The target is a glutathione S-transferase from Aureobasidium. The site is largely helical, with hydrophobic side chains bordered by charged residues and a loop of threonine and serine. The binder is a 70-residue minibinder with three helices.

Target sequence: MTWKKRWWWKREVRAAAQLLGLEDLQKGEALLPSDPKVRAHSRLWSDHVNRSIVPGFYRYLQAQDEKAQIENAEELKEQISKLVDAADKSGPFFLGDKMTFVDVQMAPWVVRLRKVLQPYRGWPEPEAGSRWAKWVDAIEQDHAVRATTSTDELYLDSYERYAENRPNTSQVQRAINSGRGLP

Starting binder sequence: MSEEERRRIIEEEWKKVKEILKKLEDAVKKASDDVKYIYNLLKKAKPDSPEGIVALQAILLILIYILEGR

In silico complex, binder last:
């Protein structure tokens, strides 16, 4: 009960950030392409990030049962693969050589895949040479992304309560650290 | 993480957010009312937790690209 009072403004800020990201990016023409077909493509895949990838991130992070964790990891990988398959083949970003609408929306989640899902659930490094690896690297090198990314410790602390429904959260992390990969 | 270490990290990261917000001040004056509203919300935020900071940083990334990615 007491911790929910400390979090009331945080929940509203988080919801506002999600809403603002959709509305302002959709209204902020600087990041949306002018070509109607490319604009529709960008909005479709931004919607995929919000409706499939973000919920998949939380389902995987919050799953306490090992079978559920395996299933949710595979589902998240599939949803990310669909996004990557829709991206420009050369990249490194979604539409080509510059960050645009989908990249900006996906970037906070790329950061969280490494800083939250990897330590808590063993999310794998991108496969070397893959299109996904190229995209992740480009996002993580982006100066604005780096300027708006906190320390590993802050992300771990922020998301501990989402992971913590397991009595053995530290045991899961030790299993990952001991060389057990994703199932 | 100790409570003392958490407080120190929150203060350091919040200072970085405020520095970025200050750099955006002139661009915000020309922005839409929706963007001005969110900018002012961030300016008045007083995060007291790591989760609050990382949420504000995600909003700040969007603001940077809207205002300076033109």

All structures and effects described here are computed, and none has been confirmed by experiment. Every mutation is in the binder, and each mutant is compared with the baseline, the best design up to that point.

## Mutant 1: positions 58 and 60

Together, p.Ala58Met and p.Leu60Asp are predicted to be very harmful. In the baseline, these helix 3 residues rest against target Pro108 and Thr148, respectively. The mutant has no reliable placement on the target. Crowding by methionine or partial burial of aspartate's charge could be responsible, but the two cannot be separated.

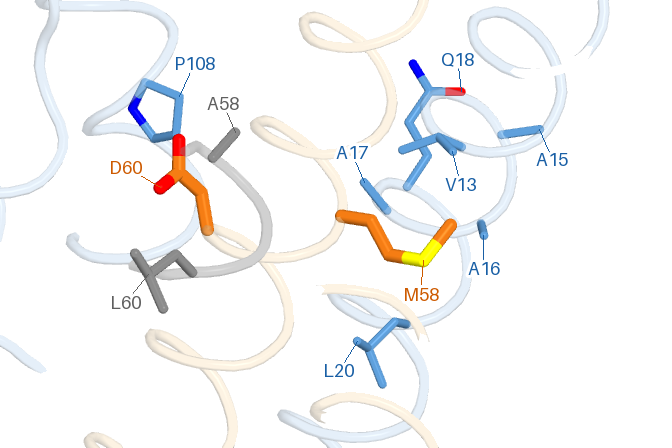
Close-up of p.Ala58Met and p.Leu60Asp overlaid on the baseline pose near target Val13, Ala17 and Pro108, with old side chains gray, new ones orange and target residues blue. Each close-up shows one of several predicted models, with close polar atoms joined by dashes; the description keeps to bonds found in a majority of the models.

## Mutant 2: positions 48 and 59

The pair p.Asp48Asn and p.Ile59Leu is predicted to be harmless, though it brings no gain. Loop residue Asp48 only grazes target Arg6 and Trp9, while Ile59 in helix 3 meets target Val13 and Ala17. Neither replacement keeps a consistent contact, which suggests that these interactions are dispensable. The baseline is unchanged.

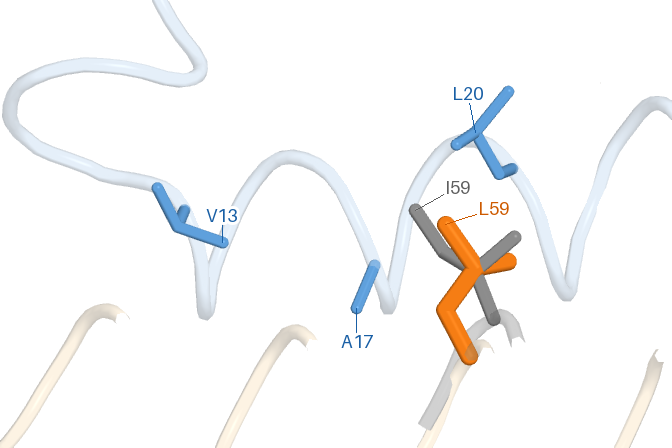
Position 59 in p.Ile59Leu, with target Val13, Ala17 and Leu20.

## Mutant 3: positions 47 and 61

Combining p.Pro47Tyr with p.Leu61Lys is predicted to be severely harmful. Loop residue Pro47 lies against target Trp9, and Leu61 in helix 3 nestles among target Pro108, Ala144, Val145 and Thr148. The mutant cannot be docked with confidence. Lysine's charge probably suits this mostly nonpolar pocket poorly, although replacing the rigid proline may also matter.

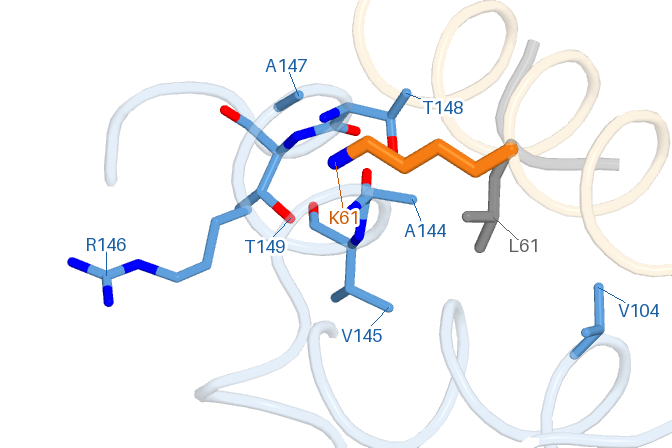
The p.Leu61Lys mutation overlaid on the baseline pose, near target Ala144, Val145 and Thr148.

## Mutant 4: position 61

On its own, p.Leu61Asn is predicted to be highly harmful. Leucine's fit between target Pro108, Ala144, Val145 and Thr148 gives way to an uncertain binding arrangement. Asparagine is similar in size but polar, so this result, like that with lysine, implies that the pocket needs a hydrophobic occupant.

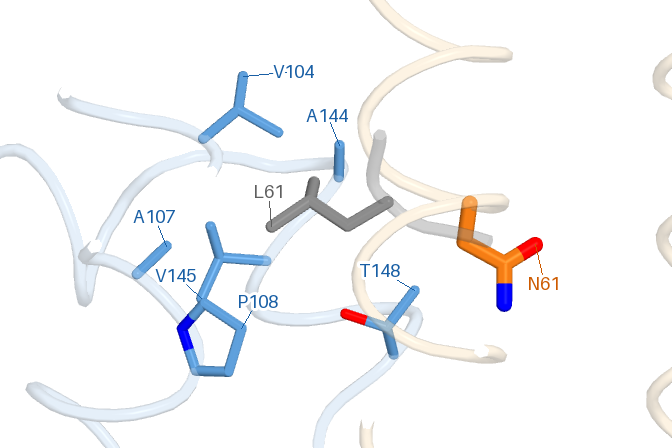
The p.Leu61Asn mutation beside target Pro108, Ala144, Val145 and Thr148.

## Mutant 5: position 46

The mutation p.Lys46Phe is predicted to be very harmful. Lys46 sits in a loop and has no lasting partner on the target, yet the mutant yields no dependable complex. The contacts do not explain this.

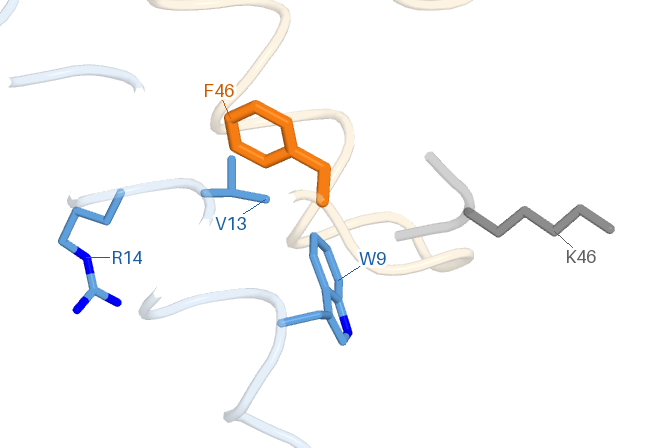
The p.Lys46Phe mutation overlaid on the baseline pose, near target Trp9, Val13 and Arg14.

## Mutant 6: position 16

In helix 1, p.Lys16Arg is predicted to be helpful. Lysine makes no persistent contact, whereas arginine hydrogen-bonds to the backbone of target Ala147. Its longer reach and multiple hydrogen-bond donors plausibly explain the gain, which comes despite the loss of a hydrogen bond between binder Glu51 and target Tyr162. This mutant becomes the baseline.

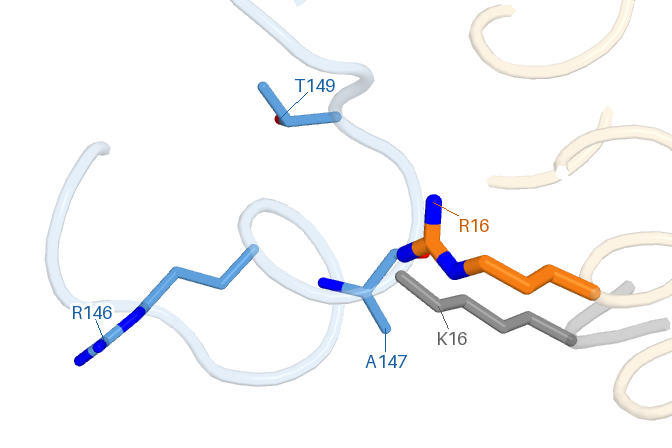
The p.Lys16Arg mutation with target Arg146, Ala147 and Thr149.

## Mutant 7: positions 57 and 58

Introduced together in helix 3, p.Gln57His and p.Ala58Thr are predicted to be harmful. Histidine keeps glutamine's contact with target Thr148 and its hydrogen bond to target Ser150, and adds a bond to the Thr148 backbone. Threonine stays against target Pro108 and hydrogen-bonds to target Arg112.

However, hydrogen bonds from binder Glu13 to target Ser150 and from the binder Val54 backbone to target Arg112 disappear. The new bonds may merely displace old ones, and neither mutation can be singled out. Both are dropped.

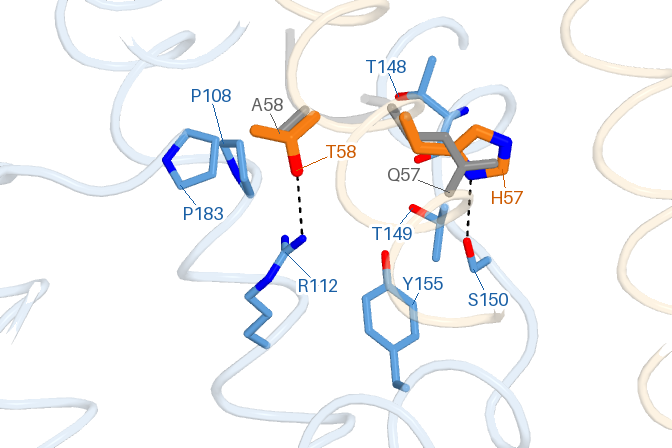
The p.Gln57His and p.Ala58Thr mutations among target Pro108, Arg112, Thr148 and Ser150.

## Mutant 8: positions 23 and 41

With p.Lys23Glu and p.Leu41Phe, the overall change is predicted to be harmless. Position 23 in helix 1 stays clear of the target with either charge. In helix 2, Leu41 touches target Trp9 and Glu12, while phenylalanine retains only Glu12. This part of the interface appears tolerant, but the pair offers no advantage and is not kept.

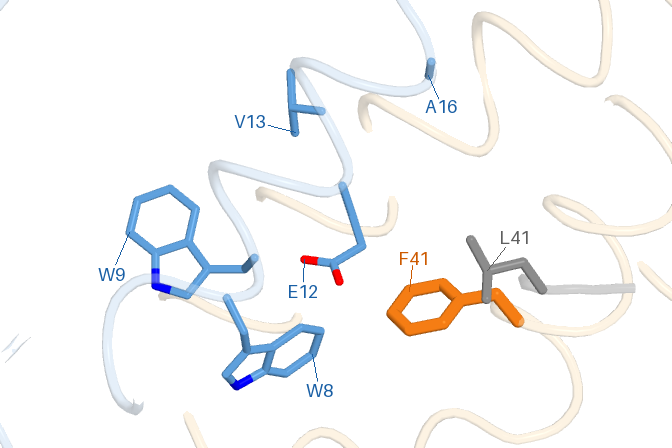
The p.Leu41Phe mutation near target Trp8, Trp9 and Glu12.

## Mutant 9: position 13

The single mutation p.Glu13Ile is predicted to be strongly harmful. Glu13 in helix 1 hydrogen-bonds to target Ser150, and with isoleucine the binder no longer settles into a credible position. A branched nonpolar side chain may fit badly beside this polar loop, where it cannot supply the bond.

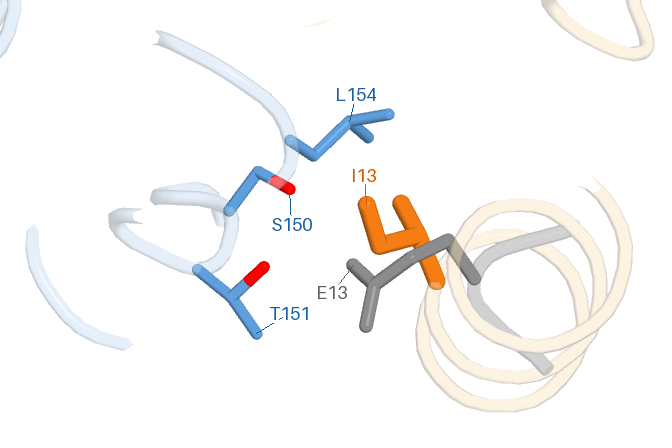
The p.Glu13Ile mutation with target Ser150, Thr151 and Leu154.

## Mutant 10: positions 16 and 20

Jointly, p.Arg16Val and p.Ile20Phe are predicted to be very harmful. Both original helix 1 residues engage target Ala147, arginine through a backbone hydrogen bond and isoleucine through nonpolar contact. The mutant's placement is unresolved. Valine cannot form that bond and phenylalanine may be too bulky, but their separate effects are unknown.

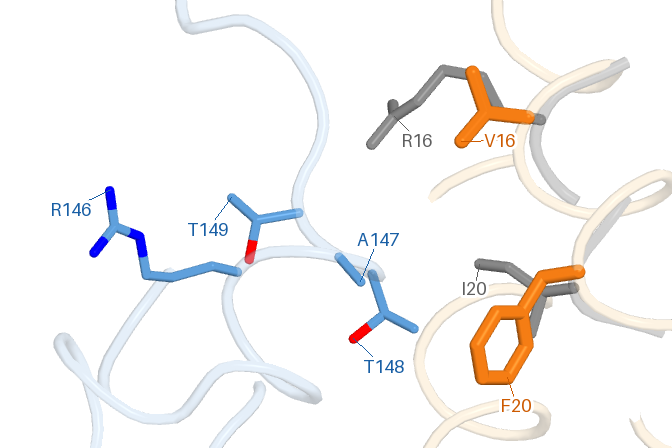
The p.Arg16Val and p.Ile20Phe mutations overlaid on the baseline pose, near target Arg146, Ala147 and Thr148.

## Mutant 11: position 48

The loop mutation p.Asp48Glu is predicted to be harmless and leaves the baseline in place. Neither acid engages the target consistently. As with the earlier asparagine, this suggests that position 48 contributes little to the interface.

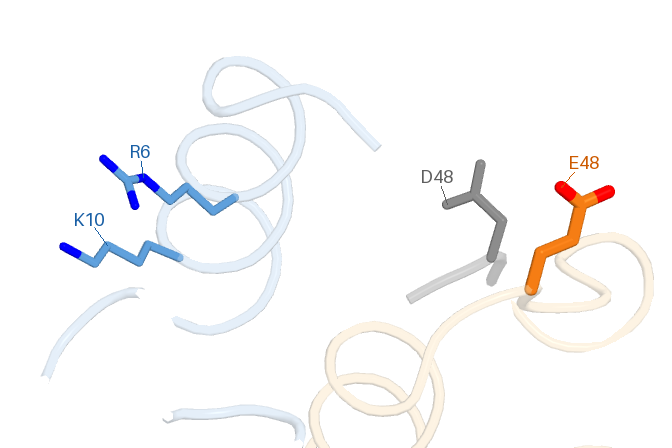
The p.Asp48Glu mutation near target Arg6 and Lys10.

## Mutant 12: position 38

In helix 2, p.Ile38Leu is predicted to be harmless, with no net benefit. Isoleucine touches target Leu20, whereas leucine loses that contact and the binder sits somewhat differently. The contact therefore seems nonessential, and the baseline retains Ile38.

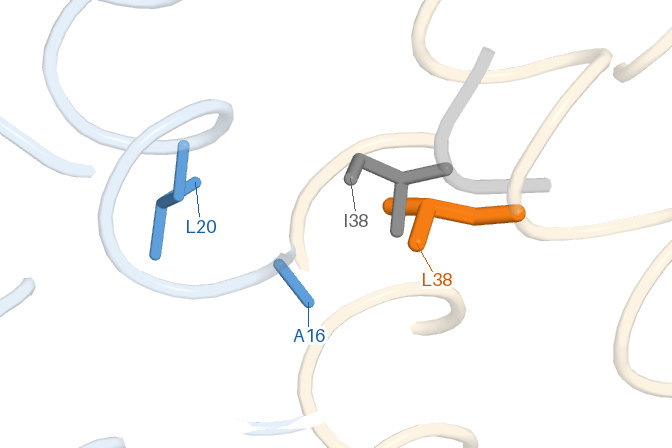
The p.Ile38Leu mutation with target Ala16 and Leu20.

## Mutant 13: position 65

Late in helix 3, p.Tyr65Phe is predicted to be helpful. Tyrosine lies against target Leu31, Met99, Val104 and Ala144 and hydrogen-bonds to target Asp142. Phenylalanine keeps only the Val104 contact, but binder Arg70 now forms a salt bridge with Asp142. Removing the hydroxyl may free that aspartate for a charged partner while leaving a nonpolar ring in a hydrophobic patch. The mutation is carried forward.

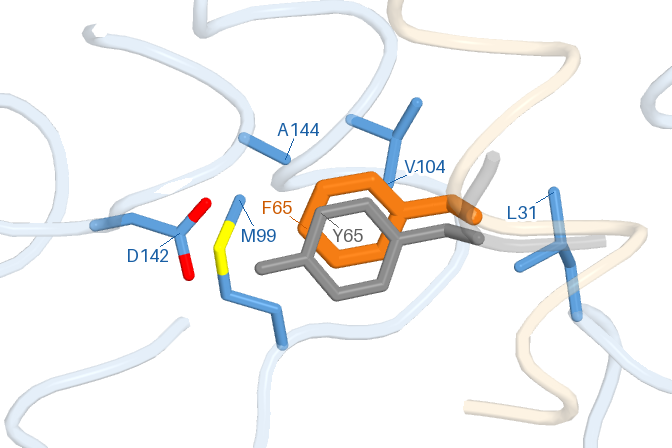
The p.Tyr65Phe mutation among target Leu31, Met99, Val104, Asp142 and Ala144.

## Mutant 14: position 66

Next along helix 3, p.Ile66Leu is predicted to be harmful. Isoleucine touches both target Leu20 and Leu31, while leucine reaches only Leu31. Binder Ile38 also moves from target Leu20 to Leu19. The two side chains are isomers, so shape is the likely cause, and Ile66 stays.

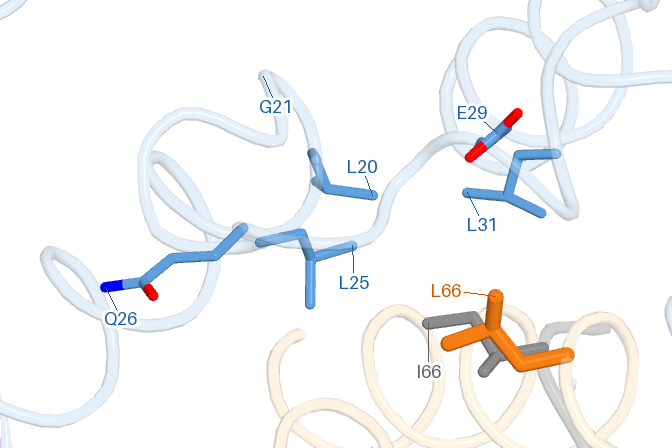
The p.Ile66Leu mutation near target Leu20, Leu25 and Leu31.

## Mutant 15: positions 34 and 58

As a pair, p.Asp34Pro and p.Ala58Asp are predicted to be helpful. Asp34 in helix 2 only brushes target Leu25, and proline has no regular partner. Asp58 preserves alanine's contact with target Pro108 and adds a salt bridge to target Arg112, which loses its hydrogen bond to the binder Val54 backbone.

Charge pairing is a plausible source of the gain, since the earlier mutant with a neutral Thr58 bonded to Arg112 fared worse. Neither substitution at 58 is tested alone, however, and Pro34 may contribute. Both mutations enter the baseline.

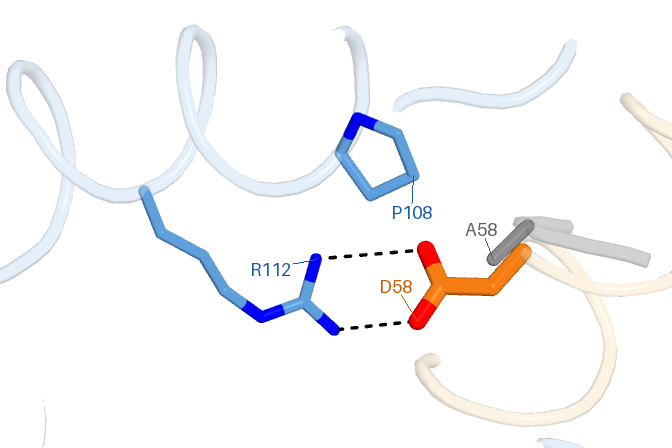
The p.Ala58Asp mutation with target Pro108 and Arg112.

## Mutant 16: positions 50 and 54

Early in helix 3, the combination of p.Pro50Ser and p.Val54Ile is predicted to be helpful. Serine keeps proline's contacts with target Leu154, Asp157 and Ser158, and hydrogen-bonds to Asp157, while the backbone bonds from binder positions 50 and 51 to Ser158 are lost. Isoleucine, like valine, meets target Leu154 and Tyr155, and binder Ile10 now reaches Leu154 too. The new bond, fuller hydrophobic packing or both could account for the improvement, and the pair is retained.

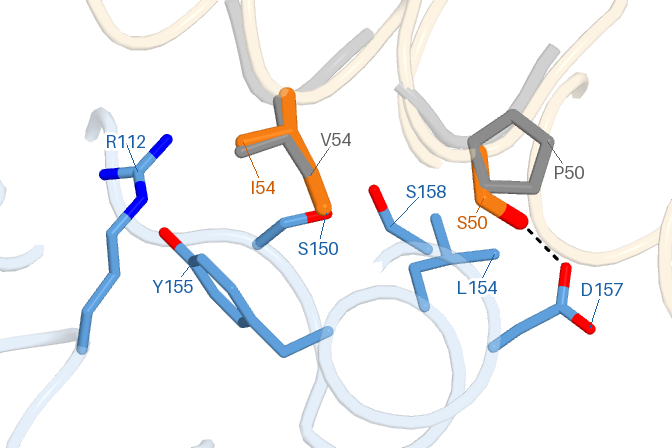
The p.Pro50Ser and p.Val54Ile mutations beside target Leu154, Tyr155, Asp157 and Ser158.

## The resulting design

Mutant 16 is the best design overall, with a confidently modelled interface that is predicted to be far better than the starting one. It carries p.Lys16Arg, p.Asp34Pro, p.Pro50Ser, p.Val54Ile, p.Ala58Asp and p.Tyr65Phe.

Final binder sequence: MSEEERRRIIEEEWKRVKEILKKLEDAVKKASDPVKYIYNLLKKAKPDSSEGIIALQDILLILIFILEGR

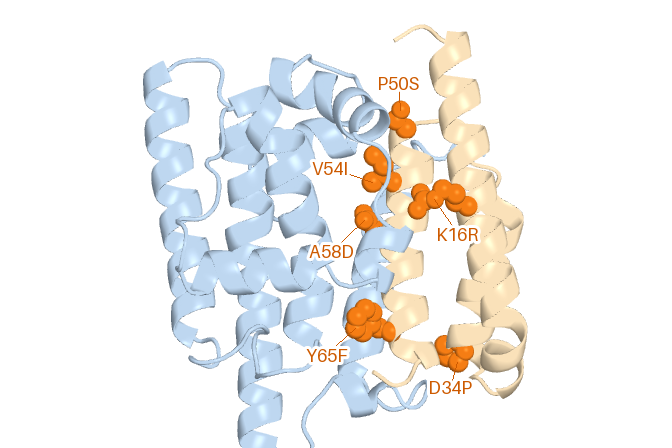
The whole final complex, with the target pale blue, the binder pale orange and side chains that differ from the start shown as orange spheres.

The predictions favor a binder whose third helix presents well-fitted hydrophobic side chains: leucine at 61 for the pocket around target Pro108 and Val145, phenylalanine at 65 near target Val104, and isoleucine rather than leucine at 66. Binder Ile9, Ile10 and Ile54 cover target Leu154.

Around this core, they favor polar residues matched to specific partners, with binder Arg16 at the target Ala147 backbone, Glu13 and Gln57 beside the target Ser150 loop, and Arg6 and Arg70 paired with target Asp157 and Asp142, respectively. Binder Asp58, facing target Arg112, and Ser50, facing target Asp157, also fit, though they and Ile54 are supported only by double mutants.

The predictions argue against polar or charged residues at binder position 61, isoleucine at 13 and phenylalanine at 46, and against the pairs Met58 with Asp60, His57 with Thr58, and Val16 with Phe20. Binder positions 23, 38, 41, 48 and 59 appear to tolerate the substitutions tried, without benefit.